# Reshaping an antibody interface on a bacterial UPF0033 protein

A lone aspartate interrupts a run of valines along one strand of the target, a bacterial UPF0033 domain-containing protein. An antibody Fv approaching this strand meets a charge, hydrophobic side chains and backbone hydrogen-bonding groups close together. Every complex described here is a computed model, and every binding outcome is a prediction drawn from such models.

Target sequence: MMSGAPEQTVESLDLKGEVCPYTFVKTKLALEELQSGQVLRVIVDNPGSAANVPRSLHSEGHVVVDVTQLNDTDWAITVKKA

Starting Fv: VH: QVQLQESGPGLVKPSETLSLTCTVSGFSVNKYSIHWVRQAPGKGLEWLGVIFPAGMTIYNTPFTSRLTISVDTSKNQFSLKLSSVTAADTAVYYCARQNDMPFDHWGQGTLVTVSS VL: EIVLTQSPDFQSVTPKEKVTITCRASQSVNNYLHWYQQKPDQSPKLLIKHANELQSGIPSRFSGSGSGTDFTLTINSLEAEDAATYYCQQINSYPFTFGQGTKLEIK

Predicted starting complex, target first:
């Protein structure tokens, strides 16, 4: 019903309440369930994860497309699986 | 109202460092990724790099040894430094805000000419 | 890196006509393809995001279509103010790249 262009869906992962290294580990596990080119949107609520998760994903070869602070405490990290 | 404004010297000598600032208003510097793009006179657009919230940067490959992008949150400013410039670096330089993937707001651009 | 090739490079057009600009990617960019308008001496302005989504504030005569490698920007009833250079952009992979541009002039 909602099919059209684009054909890819963005998966979401809410990690509010988690801290490093668990935010990265859970993001990595979620990406392993996706196929190459699929996009994951990860929500974190601490500055450490907002800095380290994008950096770690980039170093592992994934494409960090965007990082946006949603409010005073929350960030959205948009990553495309390599 | 979202605004970005580039500023810097209009003329830079070969081999010196080009330094630009992008002053922003209408949004927090820590909320969005900021990209730098340049356009040589009469030419197309060339992506230079990005700085993400919390300071991570990614640079276009030809520029990795010469380019530094940074942010000063106390001044609501982003900065670009490009070292060892040549005439090939003559261009209009833009900063642009990334929002939900595309660049939704651009500065007006500033022309930098590299000449003796 | 992904090369975007636009066609045509230049087109002289008459007001009220339908104009079609194409962008072909050297490999799939899915729907991570955006269109910008740049008028003389101005910065680029976002027109179309994600291949076919009209940006807020952009006239409905503009539309976008395509996915993968072949994309089209359409202006259904050209107005004089649409004289500009149009660029496609991919953000599927780094480095982000732009097409070479398509310049539209009014006859």
């Amino acid at each position: 019903m909602m099919s059209g262009a684009p054909e890819q869906t963005v998966e979401s992962l809410d990690l509010k309440g988690e801290v490093c290294p668990y935010t990265f580990v859970k993001t990595k596990l979620a990406l392993e369930e996706l196929q190459s080119g699929q996009v994951l949107r990860v929500i974190v609520d601490n500055p450490g994860s907002a800095a380290n998760v994008p950096r770690s994903l980039h170093s592992e070869g994934h494409v960090v497309v965007d990082v946006t602070q949603l409010n005073d405490t929350d960030w959205a990290i948009t990553v495309k699986k390599a | 109202q979202v605004q970005l404004q580039e500023s810097g010297p209009g003329l830079v000598k070969p081999s010196e460092t080009l330094s630009l600032t992008c002053t922003v208003s209408g949004f927090s510097v820590n909320k969005y990724s900021i990209h730098w793009v340049r356009q040589a006179p009469g030419k197309g657009l060339e992506w230079l790099g990005v700085i993400f919230p919390a300071g991570m940067t990614i640079y276009n490959t030809p520029f990795t040894s010469r380019l530094t992008i940074s942010v000063d949150t106390s001044k609501n400013q982003f900065s670009l430094k490009l070292s060892s410039v040549t005439a090939a670096d003559t261009a209009v330089y833009y900063c642009a805000r990334q929002n939900d993937m595309p660049f939704d707001h651009w500065g007006q651009g500033t022309l930098v000419t590299v000449s003796s | 890196e992904i090369v975007l090739t636009q066609s045509p490079d230049f087109q002289s057009v008459t007001p009220k006509e339908k104009v079609t600009i194409t962008c072909r990617a050297s490999q799939s960019v899915n729907n991570y393809l955006h269109w910008y308008q740049q008028k003389p001496d101005q910065s680029p302005k976002l027109l179309i995001k994600h291949a076919n989504e009209l940006q807020s504030g952009i006239p409905s005569r503009f539309s976008g279509s395509g996915s993968g490698t072949d994309f089209t920007l359409t202006i259904n009833s050209l107005e004089a103010e649409d004289a500009a250079t149009y660029y496609c952009q991919q953000i599927n992979s780094y480095p982000f790249t732009f097409g070479q541009g398509t310049k539209l002039e009014i006859k």

Binder residues are marked VH or VL and numbered sequentially along each chain. Each round makes substitutions in the parent, the best design so far.

## The central strand and its flanks

Round 1 makes VH K31F/I58Y/Q98H, and the calculation strongly disfavors it. In the parent, VH K31 shares a backbone hydrogen bond with target Q69, VH I58 rests against target H58, and VH Q98 hydrogen-bonds to the backbone of target V65. Three new rings may be hard to accommodate, but the variant cannot be placed reliably, so the cause is unknown.

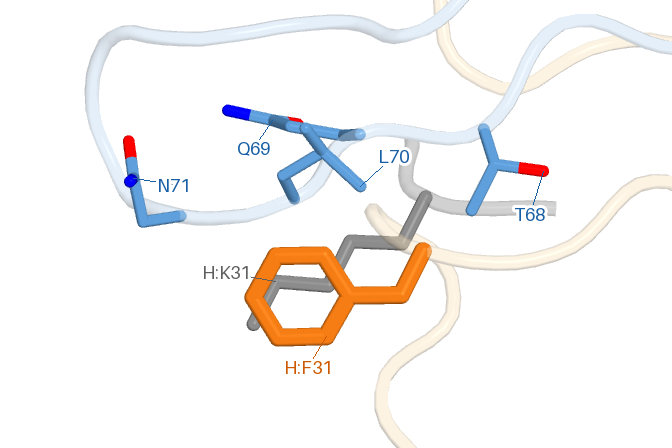
VH K31F beside target T68, Q69, L70 and N71, with the old side chain gray, the new one orange and target residues blue. Each close-up shows one of several predicted models, with close polar atoms joined by dashes; only those that persist from model to model count as bonds in the text.

Round 2, VH K31L/Q98R with VL Y94F, is also strongly disfavored. VH Q98 and VL Y94 normally hydrogen-bond to the target backbone at V65 and V64. Phenylalanine lacks the hydroxyl and arginine is longer than glutamine, so both bonds may suffer, though there is no dependable model to confirm this.

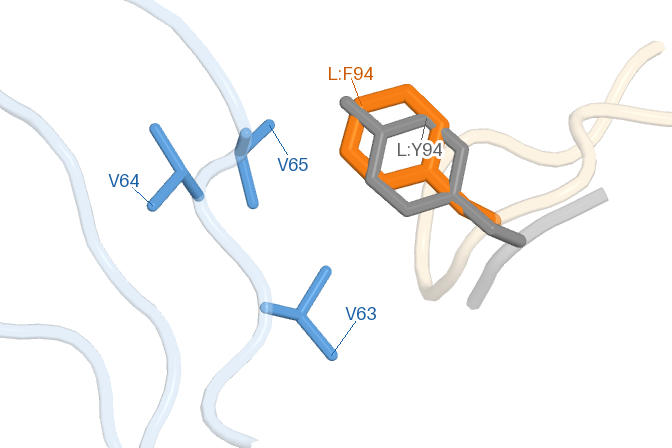
VL Y94F laid onto the parent's pose, beside target V63, V64 and V65.

Round 3 combines VH P53R with VL N31L/Y32L, and the calculation has no preference, so the parent stays. VH R53 keeps the contact with target V67 and reaches W75, while VL L32 gives up a hydrogen bond to target Q8. The binder shifts, and VH D100 gains a salt bridge to target R41 but nears the like charge of D66, the strand's aspartate. Gains and losses plausibly cancel.

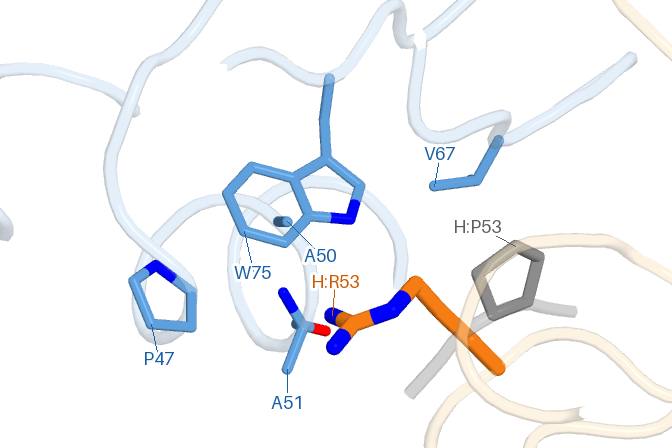
VH P53R with target P47, A50, A51, V67 and W75.

In round 4, VH S33L/F52W with VL Y32V is strongly disfavored. The parent's small VH S33 hydrogen-bonds to target D66, where VH F52 also lies. Leucine cannot make that bond and may crowd the strand, but the predicted complex is too uncertain to assign blame.

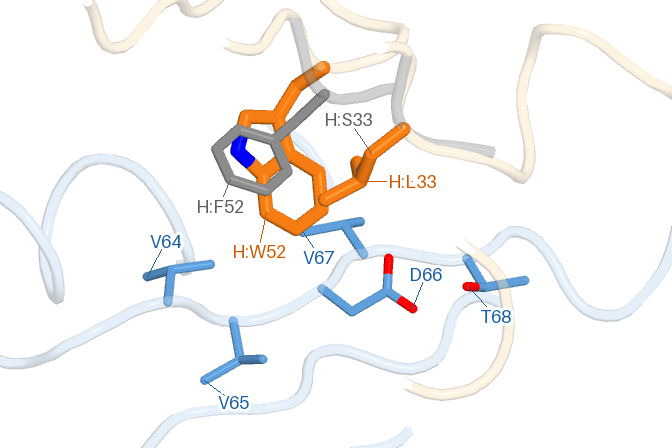
VH F52W and S33L laid onto the parent's pose, along target V64 to T68.

## The helix face and the light-chain rim

Round 5 makes the single substitution VH A54L, which the calculation strongly favors. Alanine touched only target A51, whereas leucine reaches P47, A50 and A51 on the helix and W75 on a neighboring strand. VH S33 also gains a hydrogen bond to the backbone of target V67. The larger side chain probably fills a hydrophobic pocket that alanine left mostly empty. This variant becomes the parent.

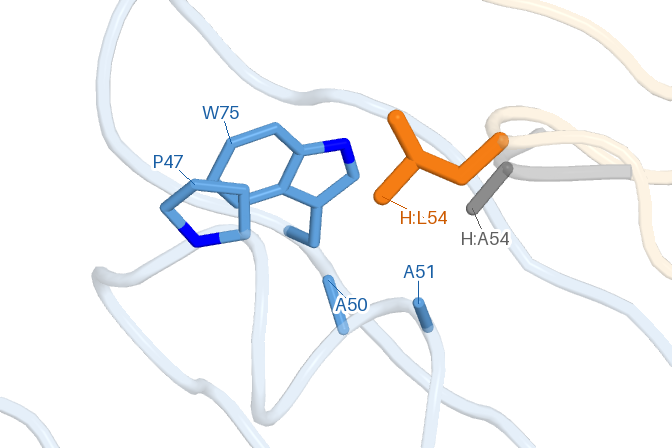
VH A54L among target P47, A50, A51 and W75.

Round 6, VL N52S, leaves the prediction essentially unchanged and is not kept. Neither residue makes lasting contact with the target.

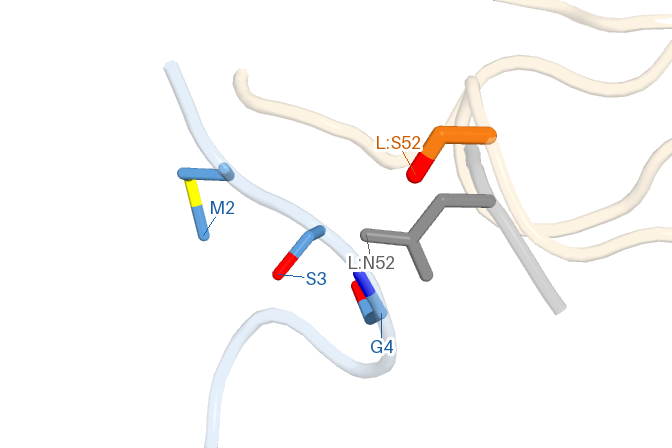
VL N52S with target M2, S3 and G4.

Round 7 tries VH F52Y/G55S with VL S93W and comes out level, so the parent remains. VH Y52 adds a hydrogen bond to the backbone of target V64, and VL W93 spreads over target G37, V63, K80 and A82. However, target K80 loses its contacts with VL Y32 and the VL N92 backbone, which may offset the additions.

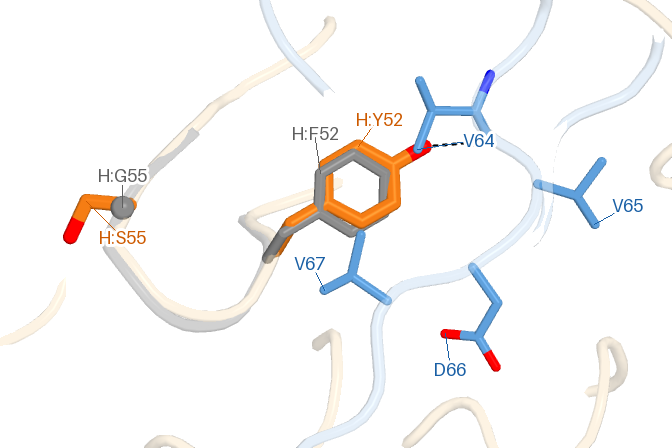
VH F52Y and G55S with target V64 to V67.

The calculation disfavors round 8, VH G55A/M101D with VL Y32F. VH M101 lay against target V65, which the aspartate only grazes, and VL F32 loses tyrosine's contact with target Q8. Trading a hydrophobic contact for a charge beside valine is a likely cost, although it is not tested alone.

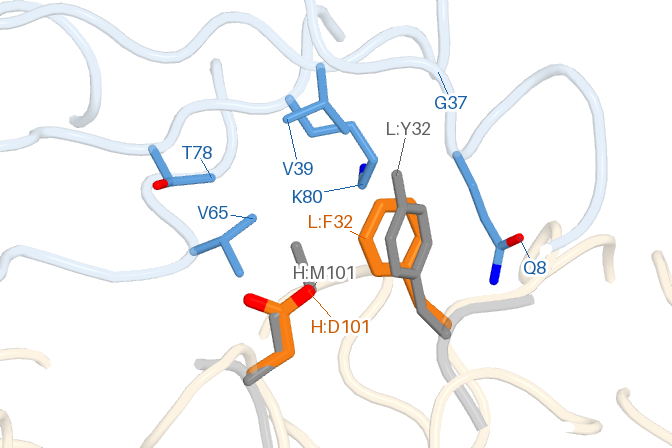
VL Y32F and VH M101D with target Q8, V39, V65 and K80.

Round 9, VH M56D/I58Y with VL E53Q, is strongly disfavored. In the parent, VH M56 covers target P54, R55 and H58, VH I58 also meets that histidine, and VL E53 has no stable contact. Aspartate might seem a partner for target R55, but it probably cannot replace methionine's long nonpolar surface. The variant yields no reliable pose to check.

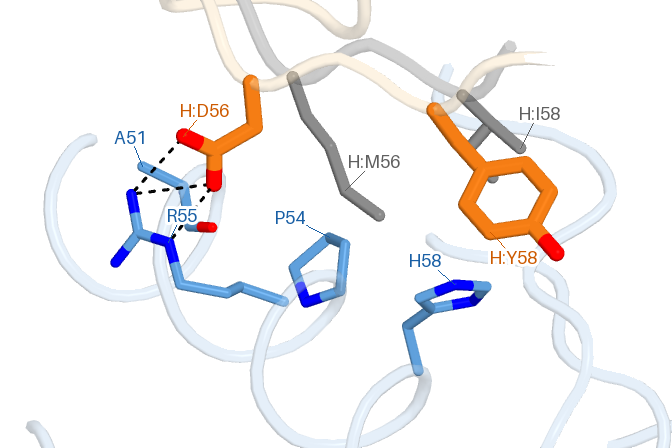
VH M56D and I58Y facing target A51, P54, R55 and H58.

Round 10 introduces VH S33F/P53Q with VL S93Y, and the calculation strongly disfavors the set. VH S33 hydrogen-bonds to both target D66 and the V67 backbone in the parent, with VH P53 against the same valine. The new complex is uncertain, but as in round 4, a bulky replacement for serine may not fit.

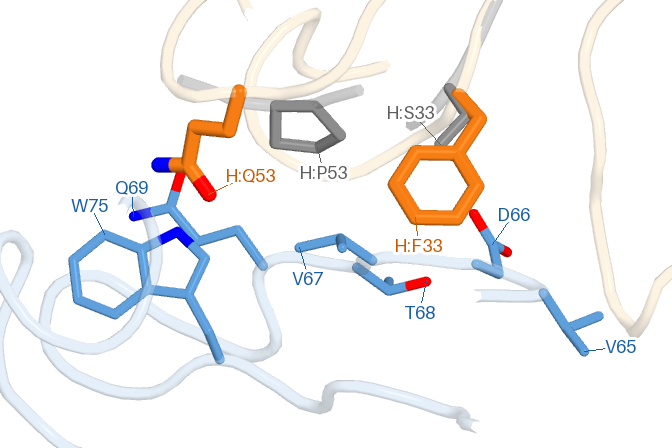
VH S33F and P53Q laid onto the parent's pose, near target D66, V67 and W75.

Round 11, VH L54M/G55S/M56I, is strongly disfavored as well. VH M54 touches the same four target residues as leucine, while VH I56 trades target H58 for A51. Hydrogen bonds from VH K31 and S33 to the target backbone disappear. Changes in shape at the helix may therefore disturb pairing along the strand, even with the pocket occupied.

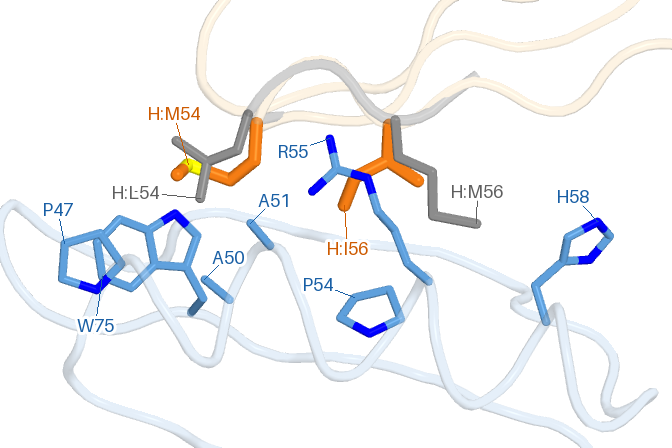
VH L54M and M56I with target P47, A51, P54, H58 and W75.

## CDR-H1 and CDR-H2 along the strand

Round 12 makes VH K31S/P102A with VL Y32F, which is neither favored nor disfavored and is not kept. VH S31 only brushes target Q69, losing the backbone hydrogen bond, and VH position 102 stays out of contact. The contacts do not explain why this costs so little. Since VL Y32F is tolerated here, the VH substitutions become likelier causes of the round 8 result.

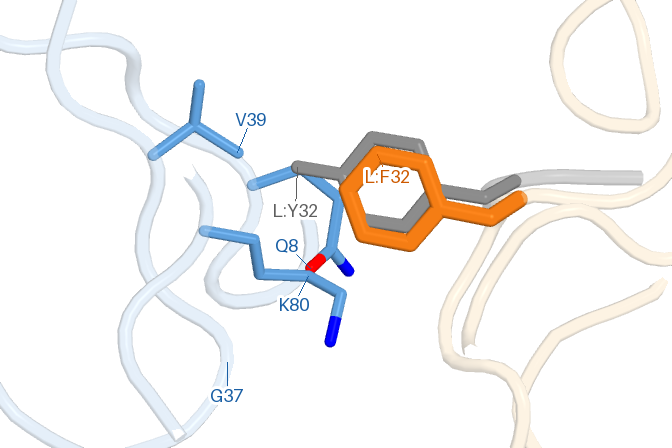
VL Y32F with target Q8, G37, V39 and K80.

The calculation is indifferent to round 13, VH I34V, and the parent stays. Neither side chain engages the target steadily.

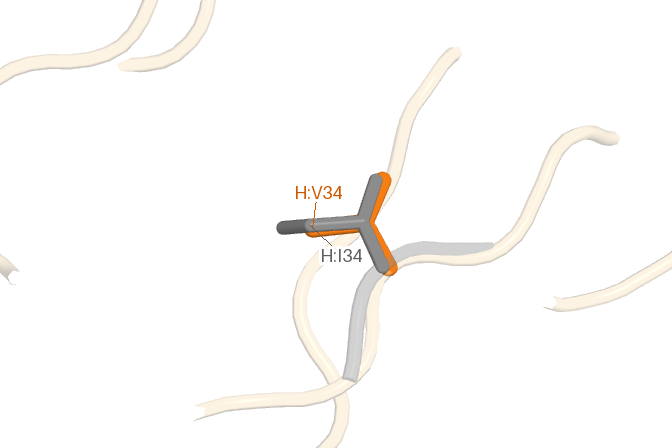
VH I34V, with no target residue close enough to draw.

Round 14, VH F52R/L54F with VL S93D, is favored and becomes the parent. VH R52 hydrogen-bonds to the backbone of target V64 and V65. VH F54 keeps the pocket contacts and adds a backbone hydrogen bond to target R55. VL D93 forms a salt bridge with target K80, which serine hardly reached. Elsewhere, VH N30 and K31 gain contacts with target W75, while VH S33 loses its bond to target D66. Any of the three substitutions could contribute to the gain.

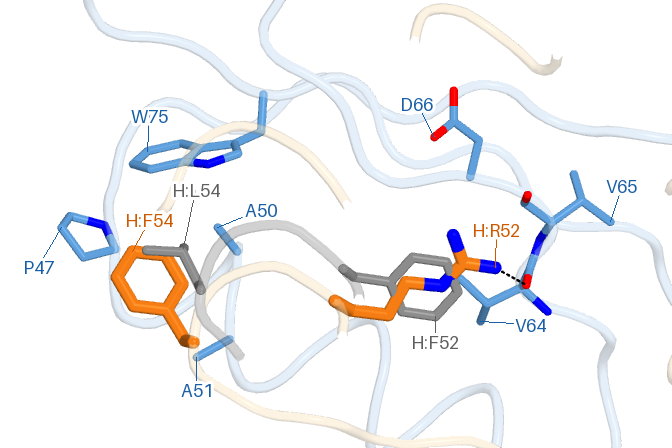
VH L54F and F52R with target P47, A50, A51, V64, V65 and W75.

In round 15, VH N30I/K31I with VL Y32H is strongly disfavored. The parent's VH N30 backbone bonds to target W75, and VH K31 bonds to target Q69, N71 and D72. Two branched hydrophobic residues may upset this polar network, though no trustworthy pose shows it.

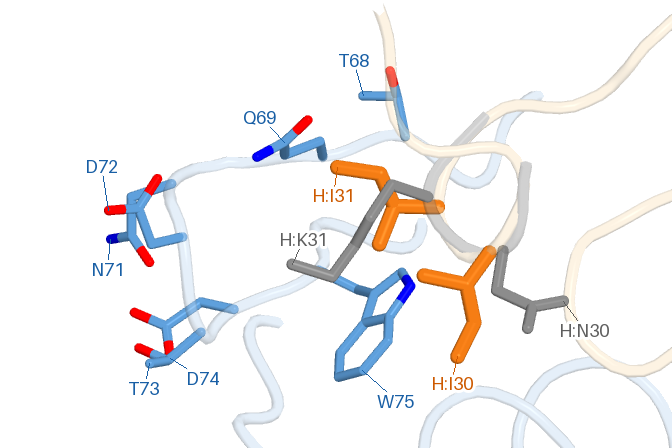
VH K31I and N30I laid onto the parent's pose, near target Q69, N71, D72 and W75.

Round 16, VH R52W with VL N31K/Y32M, ties with the parent and is not carried forward. Tryptophan exchanges arginine's hydrogen bonds for packing against target P54, H58 and V64, apparently an even trade. VL M32 preserves the contact with target V39. Tolerance of VH W52 here suggests that it does not by itself explain round 4.

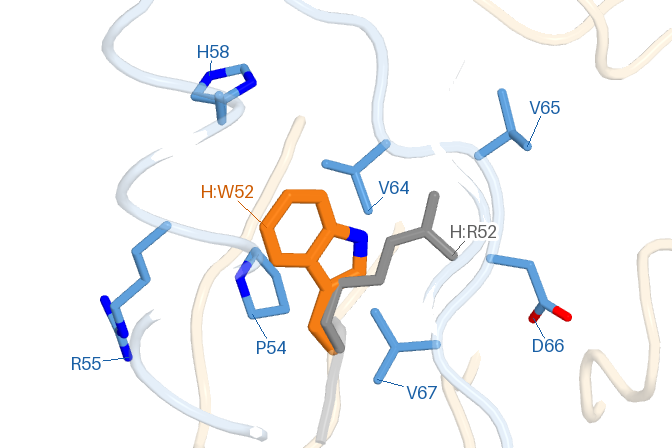
VH R52W with target P54, H58, V64 and V67.

Round 17 makes VH K31S/I34V/R52F, which the calculation favors, and all three are kept. VH S31 loses lysine's reach to target N71, D72 and W75, but retains the backbone bond to target Q69 and adds another hydrogen bond to it. VH F52 again lies across target V64, D66 and V67, and VH V34 remains out of contact. Both VH K31S and I34V appeared in neutral rounds, so the gain may come from the restored phenylalanine or from the changed surroundings.

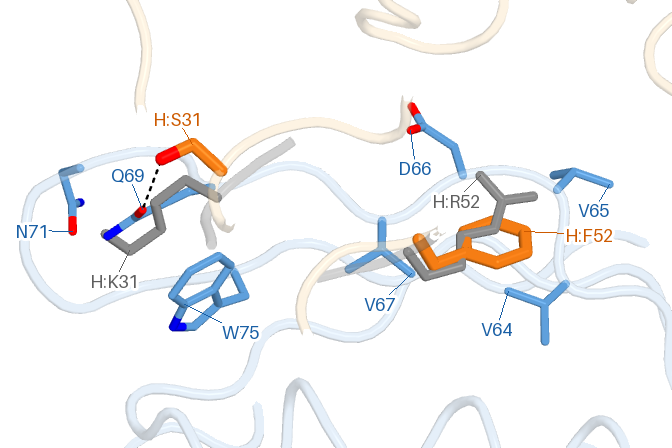
VH K31S and R52F with target V64, D66, V67, Q69 and W75.

## The whole interface

The round 17 design is the best overall and is strongly favored over the start, with a confidently predicted interface. It carries VH K31S/I34V/A54F and VL S93D.

Final Fv: VH: QVQLQESGPGLVKPSETLSLTCTVSGFSVNSYSVHWVRQAPGKGLEWLGVIFPFGMTIYNTPFTSRLTISVDTSKNQFSLKLSSVTAADTAVYYCARQNDMPFDHWGQGTLVTVSS VL: EIVLTQSPDFQSVTPKEKVTITCRASQSVNNYLHWYQQKPDQSPKLLIKHANELQSGIPSRFSGSGSGTDFTLTINSLEAEDAATYYCQQINDYPFTFGQGTKLEIK

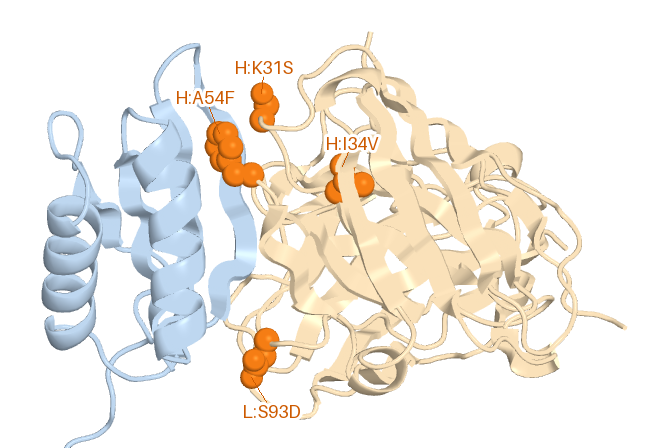
The final complex, with the target pale blue, the binder pale orange and side chains that differ from the start as orange spheres.

The predictions most clearly favor a substantial hydrophobic residue at VH 54, against target P47, A50, A51 and W75. Leucine is the only isolated gain and phenylalanine appears in the best design, while the methionine variant warns that filling the pocket is not sufficient.

Along the target strand, the favored designs keep a small polar residue at VH 33, glutamine at VH 98 and tyrosine at VL 94, all hydrogen-bonding to its backbone. They have serine or lysine at VH 31, beside target Q69. VH 52 accepts several large side chains, with phenylalanine in the best combination. At the edges, they retain methionine at VH 56 and isoleucine at VH 58 over the helix, and methionine at VH 101 on target V65. An aspartate at VL 93 suits target K80.

The changes to avoid are inferred from combined substitutions: bulk at VH 33, hydrophobic residues at VH 31, replacements for VH Q98, tyrosine at VH 58, and aspartate in place of either interface methionine.